# Editing a minibinder against a Flavobacteriaceae histidine kinase

The target is a histidine kinase from Flavobacteriaceae, or possibly one domain of it.

Target sequence: MENNHTTLSRPRKIEKLHWHIQHWKSDLQFLEDEIIFVEQLLNSNIFESNKSGMSDKLEDYLTRLATFNDRKTKVRLLISKHENQLGTVMESTNDNVITDFHHRHDDLELEVLDCTDNFKSLKAEIFNFVSGILKNRKSNTD

Starting binder: MESRRDREDRERFEELKEHYEFWRKVSRESGNGDLEPIFDYLMRSFERYSEFAPRYRDEFRELLR

Co-folded model of the target and the binder:
């Protein structure tokens, strides 16, 4: 099998890994913006007059959101570490180093997907909770 | 590669549009009083998103009219 200058499979594979990493960073930035929105929603004056029965549910959501934000921060740090390790892989001729990096890349991709999916589920719960409160506050006819 | 980015940008736009449509429906059904901060936040979220996917800026602004 010849090795000629028009075969760019390894540089193209590394460029693809770099592109995935940049995309994950963008996904996490969007997720961070959404977390700020949901925090502002839960801390809004919507809840000021209805403290007693709602207080436990609201506190539960705020705790779950804070726990999720901690997880998101850990994933962001994993992405940053992974990006730094790509430089070492680019310079390596050791197949084990390259293979180990690809395994970590696949694991991290799954972690990012799981992170975004878990937030989507929590967000849906919170949106339904808040919408129910707003509908009940207006309701004279339910 | 370019197709993947376009798909993901479209998916993010559709998610913001779904949020807006959800809260607009809630506003109509519940009588609006406390929803202004939610719409303000959705506008700020969209403005930040349009820095990443400017092709959808006009579509989202039309939705808000």
């Amino acid at each position: 099998m010849e090795n000629n200058h028009t075969t760019l499979s390894r540089p193209r594979k590394i460029e693809k890994l770099h592109w995935h990493i940049q995309h994950w960073k963008s996904d996490l930035q969007f997720l961070e913006d959404e977390i700020i929105f949901v925090e502002q929603l839960l801390n809004s004056n919507i809840f000021e007059s209805n403290k007693s029965g709602m207080s436990d549910k609201l506190e539960d959501y705020l705790t779950r959101l804070a726990t999720f934000n901690d997880r998101k921060t850990k994933v962001r740090l994993l992405i940053s570490k992974h990006e730094n390790q790509l430089g070492t892989v680019m310079e390596s001729t050791n197949d084990n180093v390259i293979t180990d990096f690809h395994h970590r890349h696949d694991d991290l991709e799954l972690e990012v997907l799981d992170c975004t999916d878990n937030f989507k589920s929590l967000k849906a719960e919170i949106f339904n909770f808040v919408s129910g409160i707003l509908k009940n506050r207006k309701s004279n006819t339910d | 590669m370019e197709s993947r980015r376009d798909r993901e940008d479209r998916e993010r736009f559709e998610e913001l549009k779904e949020h807006y449509e959800f809260w607009r429906k809630v506003s109509r059904e519940s009588g609006n009083g406390d929803l202004e901060p939610i719409f303000d936040y959705l506008m700020r979220s969209f403005e930040r998103y349009s820095e990443f996917a400017p092709r959808y800026r006009d579509e989202f602004r039309e939705l808000l009219r």

All structures and binding outcomes here are predictions from modeling, not measurements.

## Trial 1: E15T/H19D/K25E

E15T/H19D/K25E raised computed binding and became the baseline. On the binder's first helix, E15 had formed a salt bridge with the target's K123 while sitting near the like-charged E34. T15 gave up both, and D19 took them on, losing histidine's contact with target F127. Position 25 made no lasting contact either way. The acid may be better placed at 19, though no edit was tested alone.

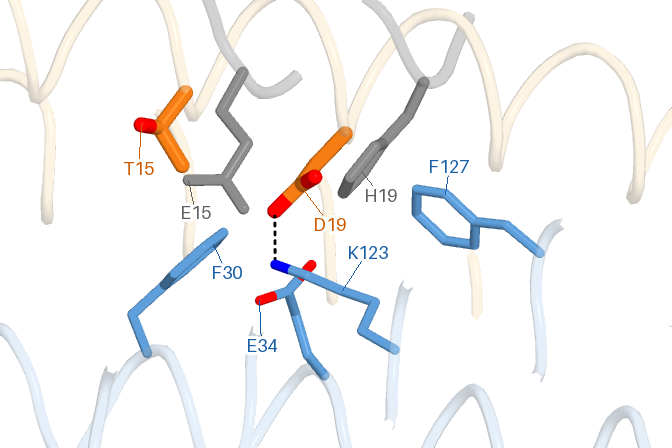
H19D and E15T near target E34, K123 and F127, with old side chains gray, new ones orange and target residues blue. Dashes in these pictures mark polar contacts in a single prediction; the discussion ignores those that don't recur across predictions.

## Trial 2: R4K/E8K/F22Y

With R4K/E8K/F22Y, computed binding held about level, so the baseline stayed. The binder shifted, and K4 lay against target W19 in place of arginine's salt bridge to E109. K8 paired with target D27, while Y22 hydrogen-bonded to S131 and the F127 backbone. Gains and losses may have canceled.

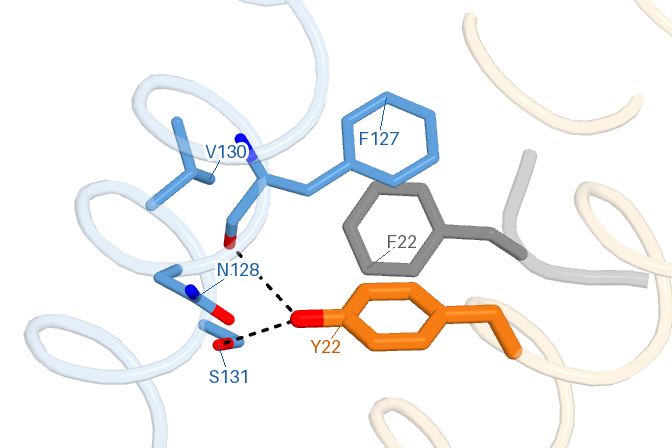
F22Y beside target F127, V130 and S131.

## Trial 3: D19E

The predicted effect of D19E was negative, and it was dropped. Glutamate kept the salt bridge to target K123, stayed near E34 and also reached F127. Those contacts don't explain the decline, though the shorter aspartate may hold its charge in a better spot.

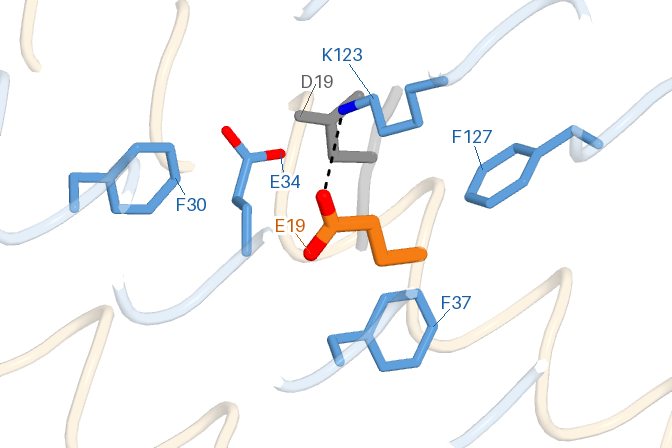
D19E among target E34, K123 and F127.

## Trial 4: W23R/L35N/Y41L

W23R/L35N/Y41L left computed binding essentially unchanged and was not kept. R23 still touched target F37 but lost tryptophan's contact with L41. On the second helix, binder L41 traded tyrosine's hydrogen bond to target D33 for nonpolar contact with I36 and F37. Position 35 stayed out of contact. The tryptophan seemed replaceable, at least in this combination.

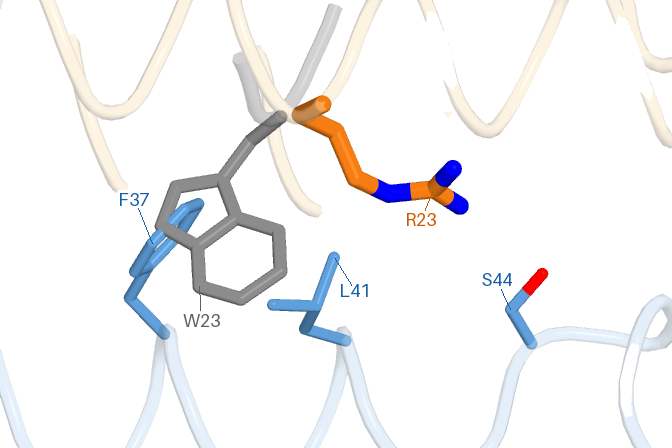
W23R near target F37 and L41, with the old binder overlaid on the new pose.

## Trial 5: R4Q

R4Q probably lowered computed binding, and arginine stayed. Near the start of the first helix, R4 had formed a salt bridge with target E109. Neutral glutamine found no lasting partner, which could account for a loss.

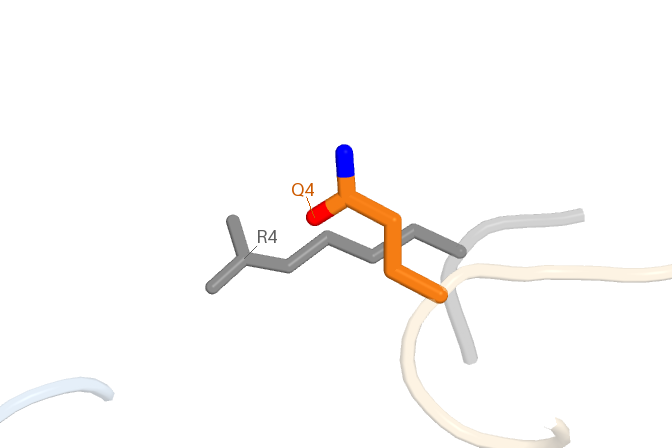
R4Q, with the old binder overlaid on the new pose.

## Trial 6: R12W/E29V/Y49W

Computed binding went down with R12W/E29V/Y49W, and the baseline stood. W12 leaned on target F30 but could not replace arginine's salt bridge to D27. W49 lost tyrosine's contacts with target S26 and F30, while V29 still touched L134. The binder also moved, suggesting that the large rings fitted poorly.

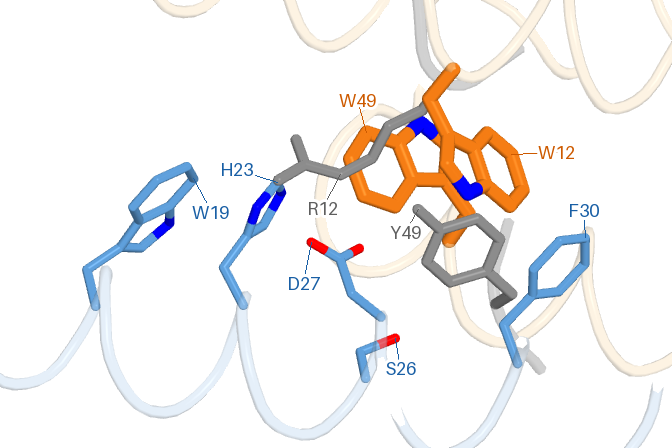
Y49W and R12W around target S26, D27 and F30.

## Trial 7: D19E/L42F/F52V

D19E/L42F/F52V had a negative predicted effect and was set aside. E19 behaved as it had alone. F42 kept leucine's contact with target F37 but not D33, and V52, in a loop, only grazed S26. As the binder shifted, its L16 left target F30 and its F22 left F127 and V130. Losing that hydrophobic packing may have added to the cost of D19E.

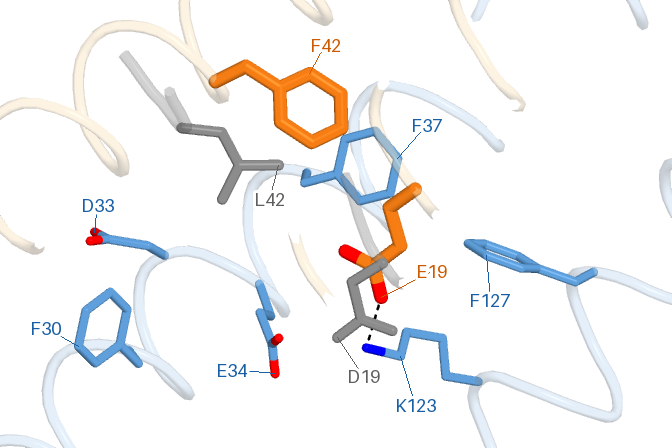
D19E and L42F near target D33, E34, F37 and K123.

## Trial 8: D19E/F22Y/R48Q

D19E/F22Y/R48Q brought computed binding down and was discarded. In the baseline, D19 paired with target K123, F22 rested on F127 and V130, and R48 brushed D33. The variant could not be placed reliably on the target, so its contacts offer no explanation.

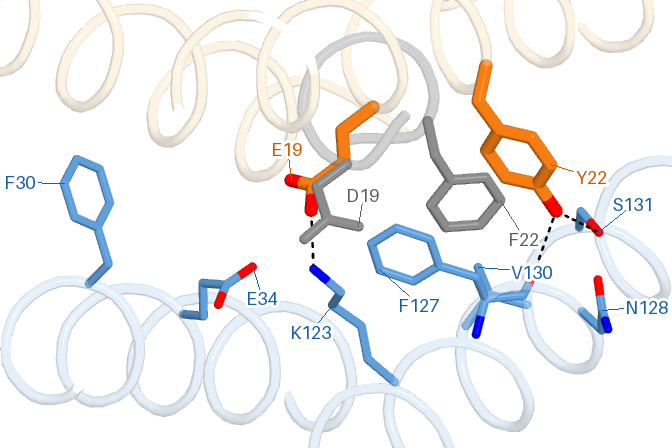
D19E and F22Y with target K123, F127 and S131.

## Trial 9: R5D/R12T/F46M

For R5D/R12T/F46M the predicted effect was negative, leaving the baseline in place. D5 and M46 lost only glancing contacts with target W19 and F30, respectively. Short, neutral T12 lost the salt bridge to D27. That bridge also vanished in trial 6, making it a plausible cause, although neither trial isolated it.

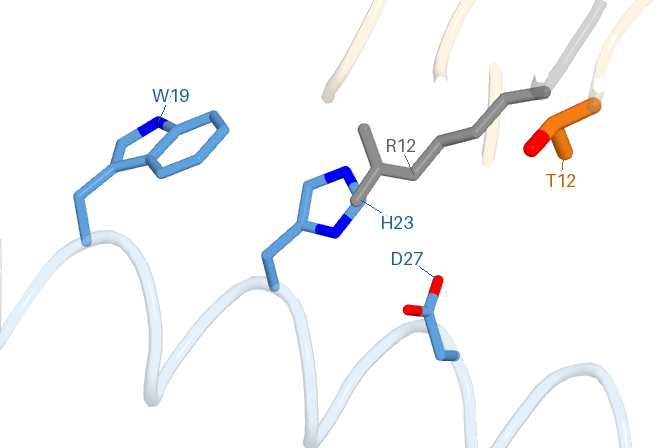
R12T near target W19, H23 and D27.

## Trial 10: R5S/D6E/Y49T

Computed binding went up with R5S/D6E/Y49T, which became the new baseline. S5 lightly touched target W19 and H23, and E6 made no lasting contact. On the second helix, T49 merely brushed target F30, where tyrosine had lain against both it and S26. Binder R12 gained contact with S26, and Y41 with I36 and Q40. Smaller side chains may have let the helices settle better, but the credit belongs to the set.

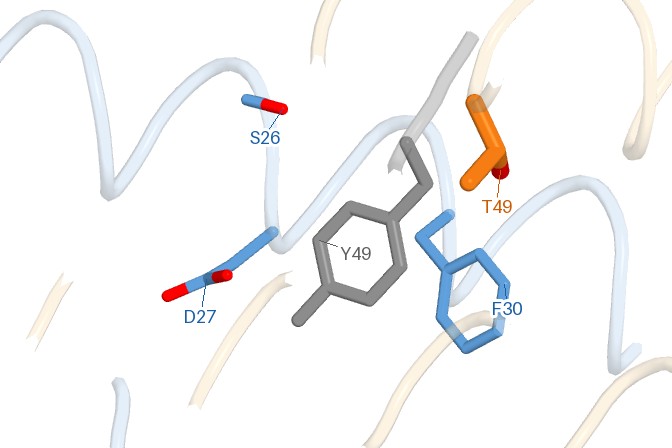
Y49T beside target S26, D27 and F30.

## Trial 11: T15E/F22Y/N32T

T15E/F22Y/N32T sent computed binding sharply down and was not adopted. E15 regained its salt bridge to target K123 but gave up threonine's contact with F30. Y22 hydrogen-bonded to target S131 while losing L41 and V130, and loop residue T32 lost asparagine's hydrogen bond to N45. The binder shifted too. The new polar contacts apparently did not make up for what was lost.

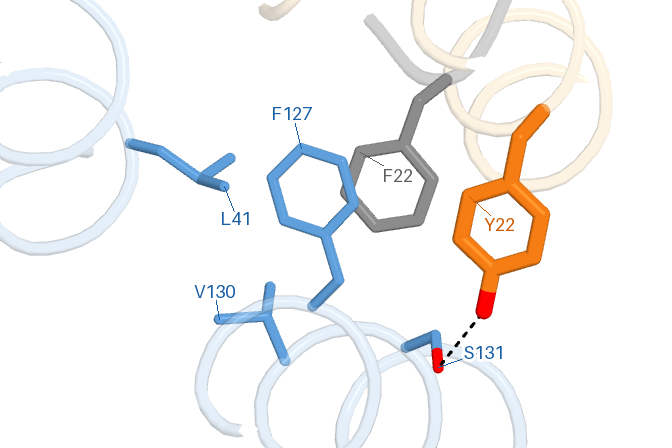
F22Y among target L41, F127, V130 and S131.

## Trial 12: W23A

W23A had a large positive predicted effect and was carried into the baseline. Alanine still touched target F37, as tryptophan had. Farther along the first helix, E29 gained a backbone hydrogen bond with target R137 and contact with K138. Binder Y41 returned to target D33, while R4 lost its bridge to E109. The bulky indole may have kept the surrounding surfaces from fitting together.

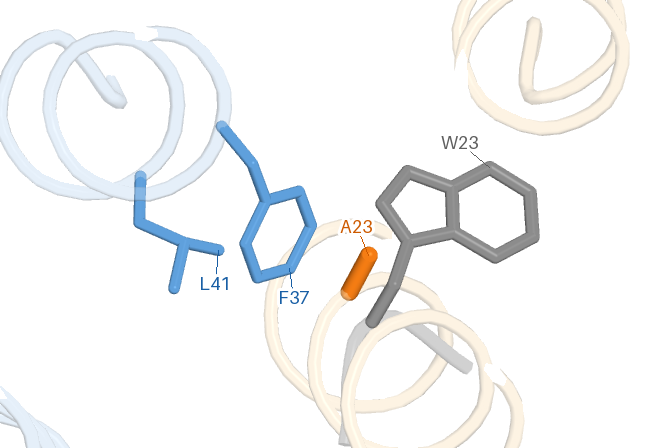
W23A next to target F37 and L41.

## Trial 13: E29L/P37I/I38F

Computed binding fell steeply with E29L/P37I/I38F, so none of the edits stayed. L29 still touched target L134 and K138 but lacked the backbone hydrogen bond with R137. On the second helix, I37 reached target Q40, and F38 contacted L41 as well as F37. Meanwhile, binder V26 lost target L41 and binder L42 lost F37, hinting that the added bulk displaced its neighbors.

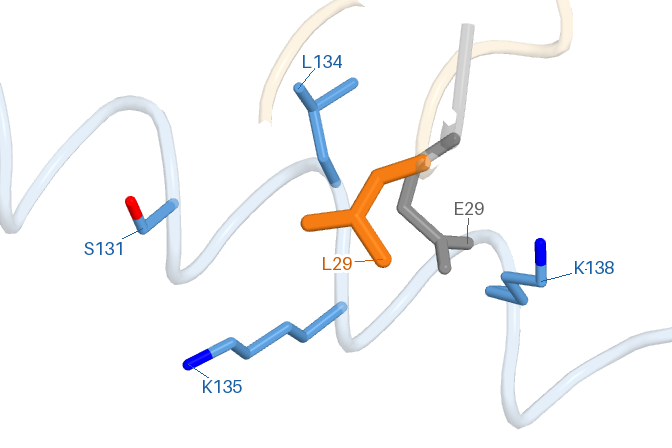
E29L near target L134 and K138, with the old binder overlaid on the new pose.

## Trial 14: E29L

On its own, E29L lowered computed binding, and glutamate was retained. Leucine kept target L134 but lost both K138 and the backbone hydrogen bond with R137. An acid likely suits this positively charged neighborhood better. The decline was smaller than in trial 13, suggesting that the other edits there added harm.

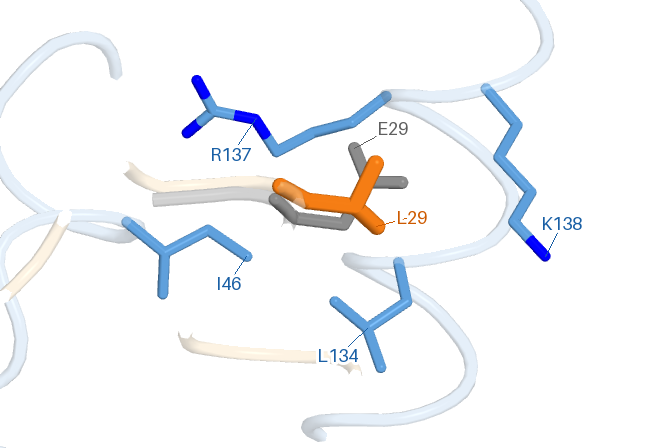
E29L with target L134, R137 and K138.

## Trial 15: S45V

The predicted effect was negative for S45V, which was left behind. Serine, on the second helix, had hydrogen-bonded to target D33. Valine still touched that carboxylate but had no hydroxyl to offer it, a likely reason for the drop. Binder E29 also lost its hold on target R137 and K138.

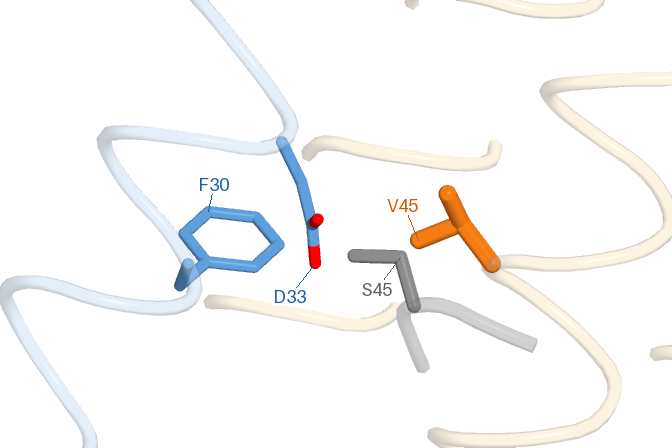
S45V beside target F30 and D33.

## Trial 16: R24L/R28A/D34V

R24L/R28A/D34V cut computed binding heavily, and the baseline was kept. Positions 24 and 28 on the first helix had no lasting target contact before or after, and loop residue V34 only skimmed target S44. The contacts don't explain so large a loss. Removing these charges may have disturbed the binder's own structure.

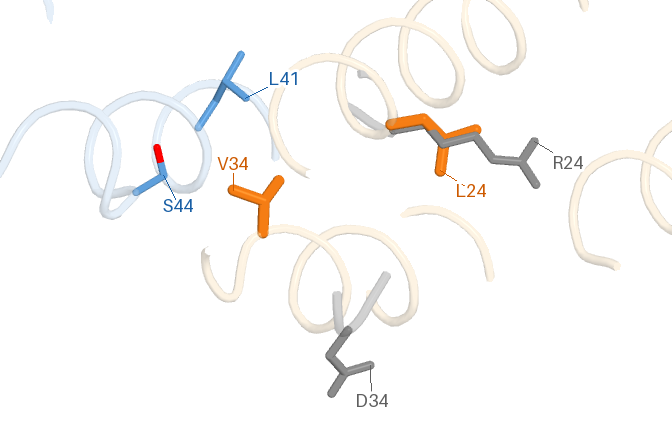
D34V and R24L with target L41 and S44, the old binder overlaid on the new pose.

## What this target wants

The best design came from trial 12 and carried R5S/D6E/E15T/H19D/W23A/K25E/Y49T. Its computed binding was far above that of the starting binder, and its interface was modeled with confidence.

Final binder: MESRSEREDRERFETLKEDYEFAREVSRESGNGDLEPIFDYLMRSFERTSEFAPRYRDEFRELLR

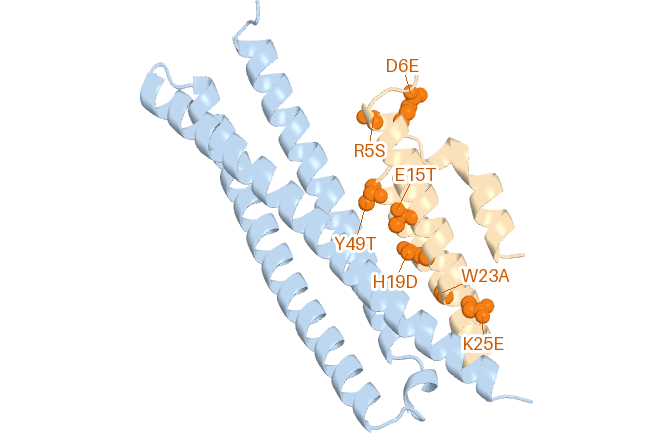
The final complex, with the target pale blue, the binder pale orange and side chains that differ from the start as orange spheres.

The predictions favor a snug hydrophobic center. Binder F22 and V26 cover target L41 and L134, with F22 also reaching F127 and V130. Binder A23, I38 and L42 meet target F37, while T15 and L16 meet F30. A small side chain at 23 gave the clearest predicted gain from a single edit.

Around that center, the models favor matched polar partners: binder R12 for target D27, a short acid at 19 for K123, and glutamates at 25 and 29 near R137 and K138. Target D33 is served by the hydroxyls of binder Y41 and S45 and the charge of R48.

The predictions argue against lengthening binder D19, putting nonpolar residues at 29 or 45, or restoring tryptophan at 23. More tentatively, since these edits came in groups, they discourage replacing R12, adding bulk at 38, 42 or 49, and stripping the charges from 24, 28 and 34.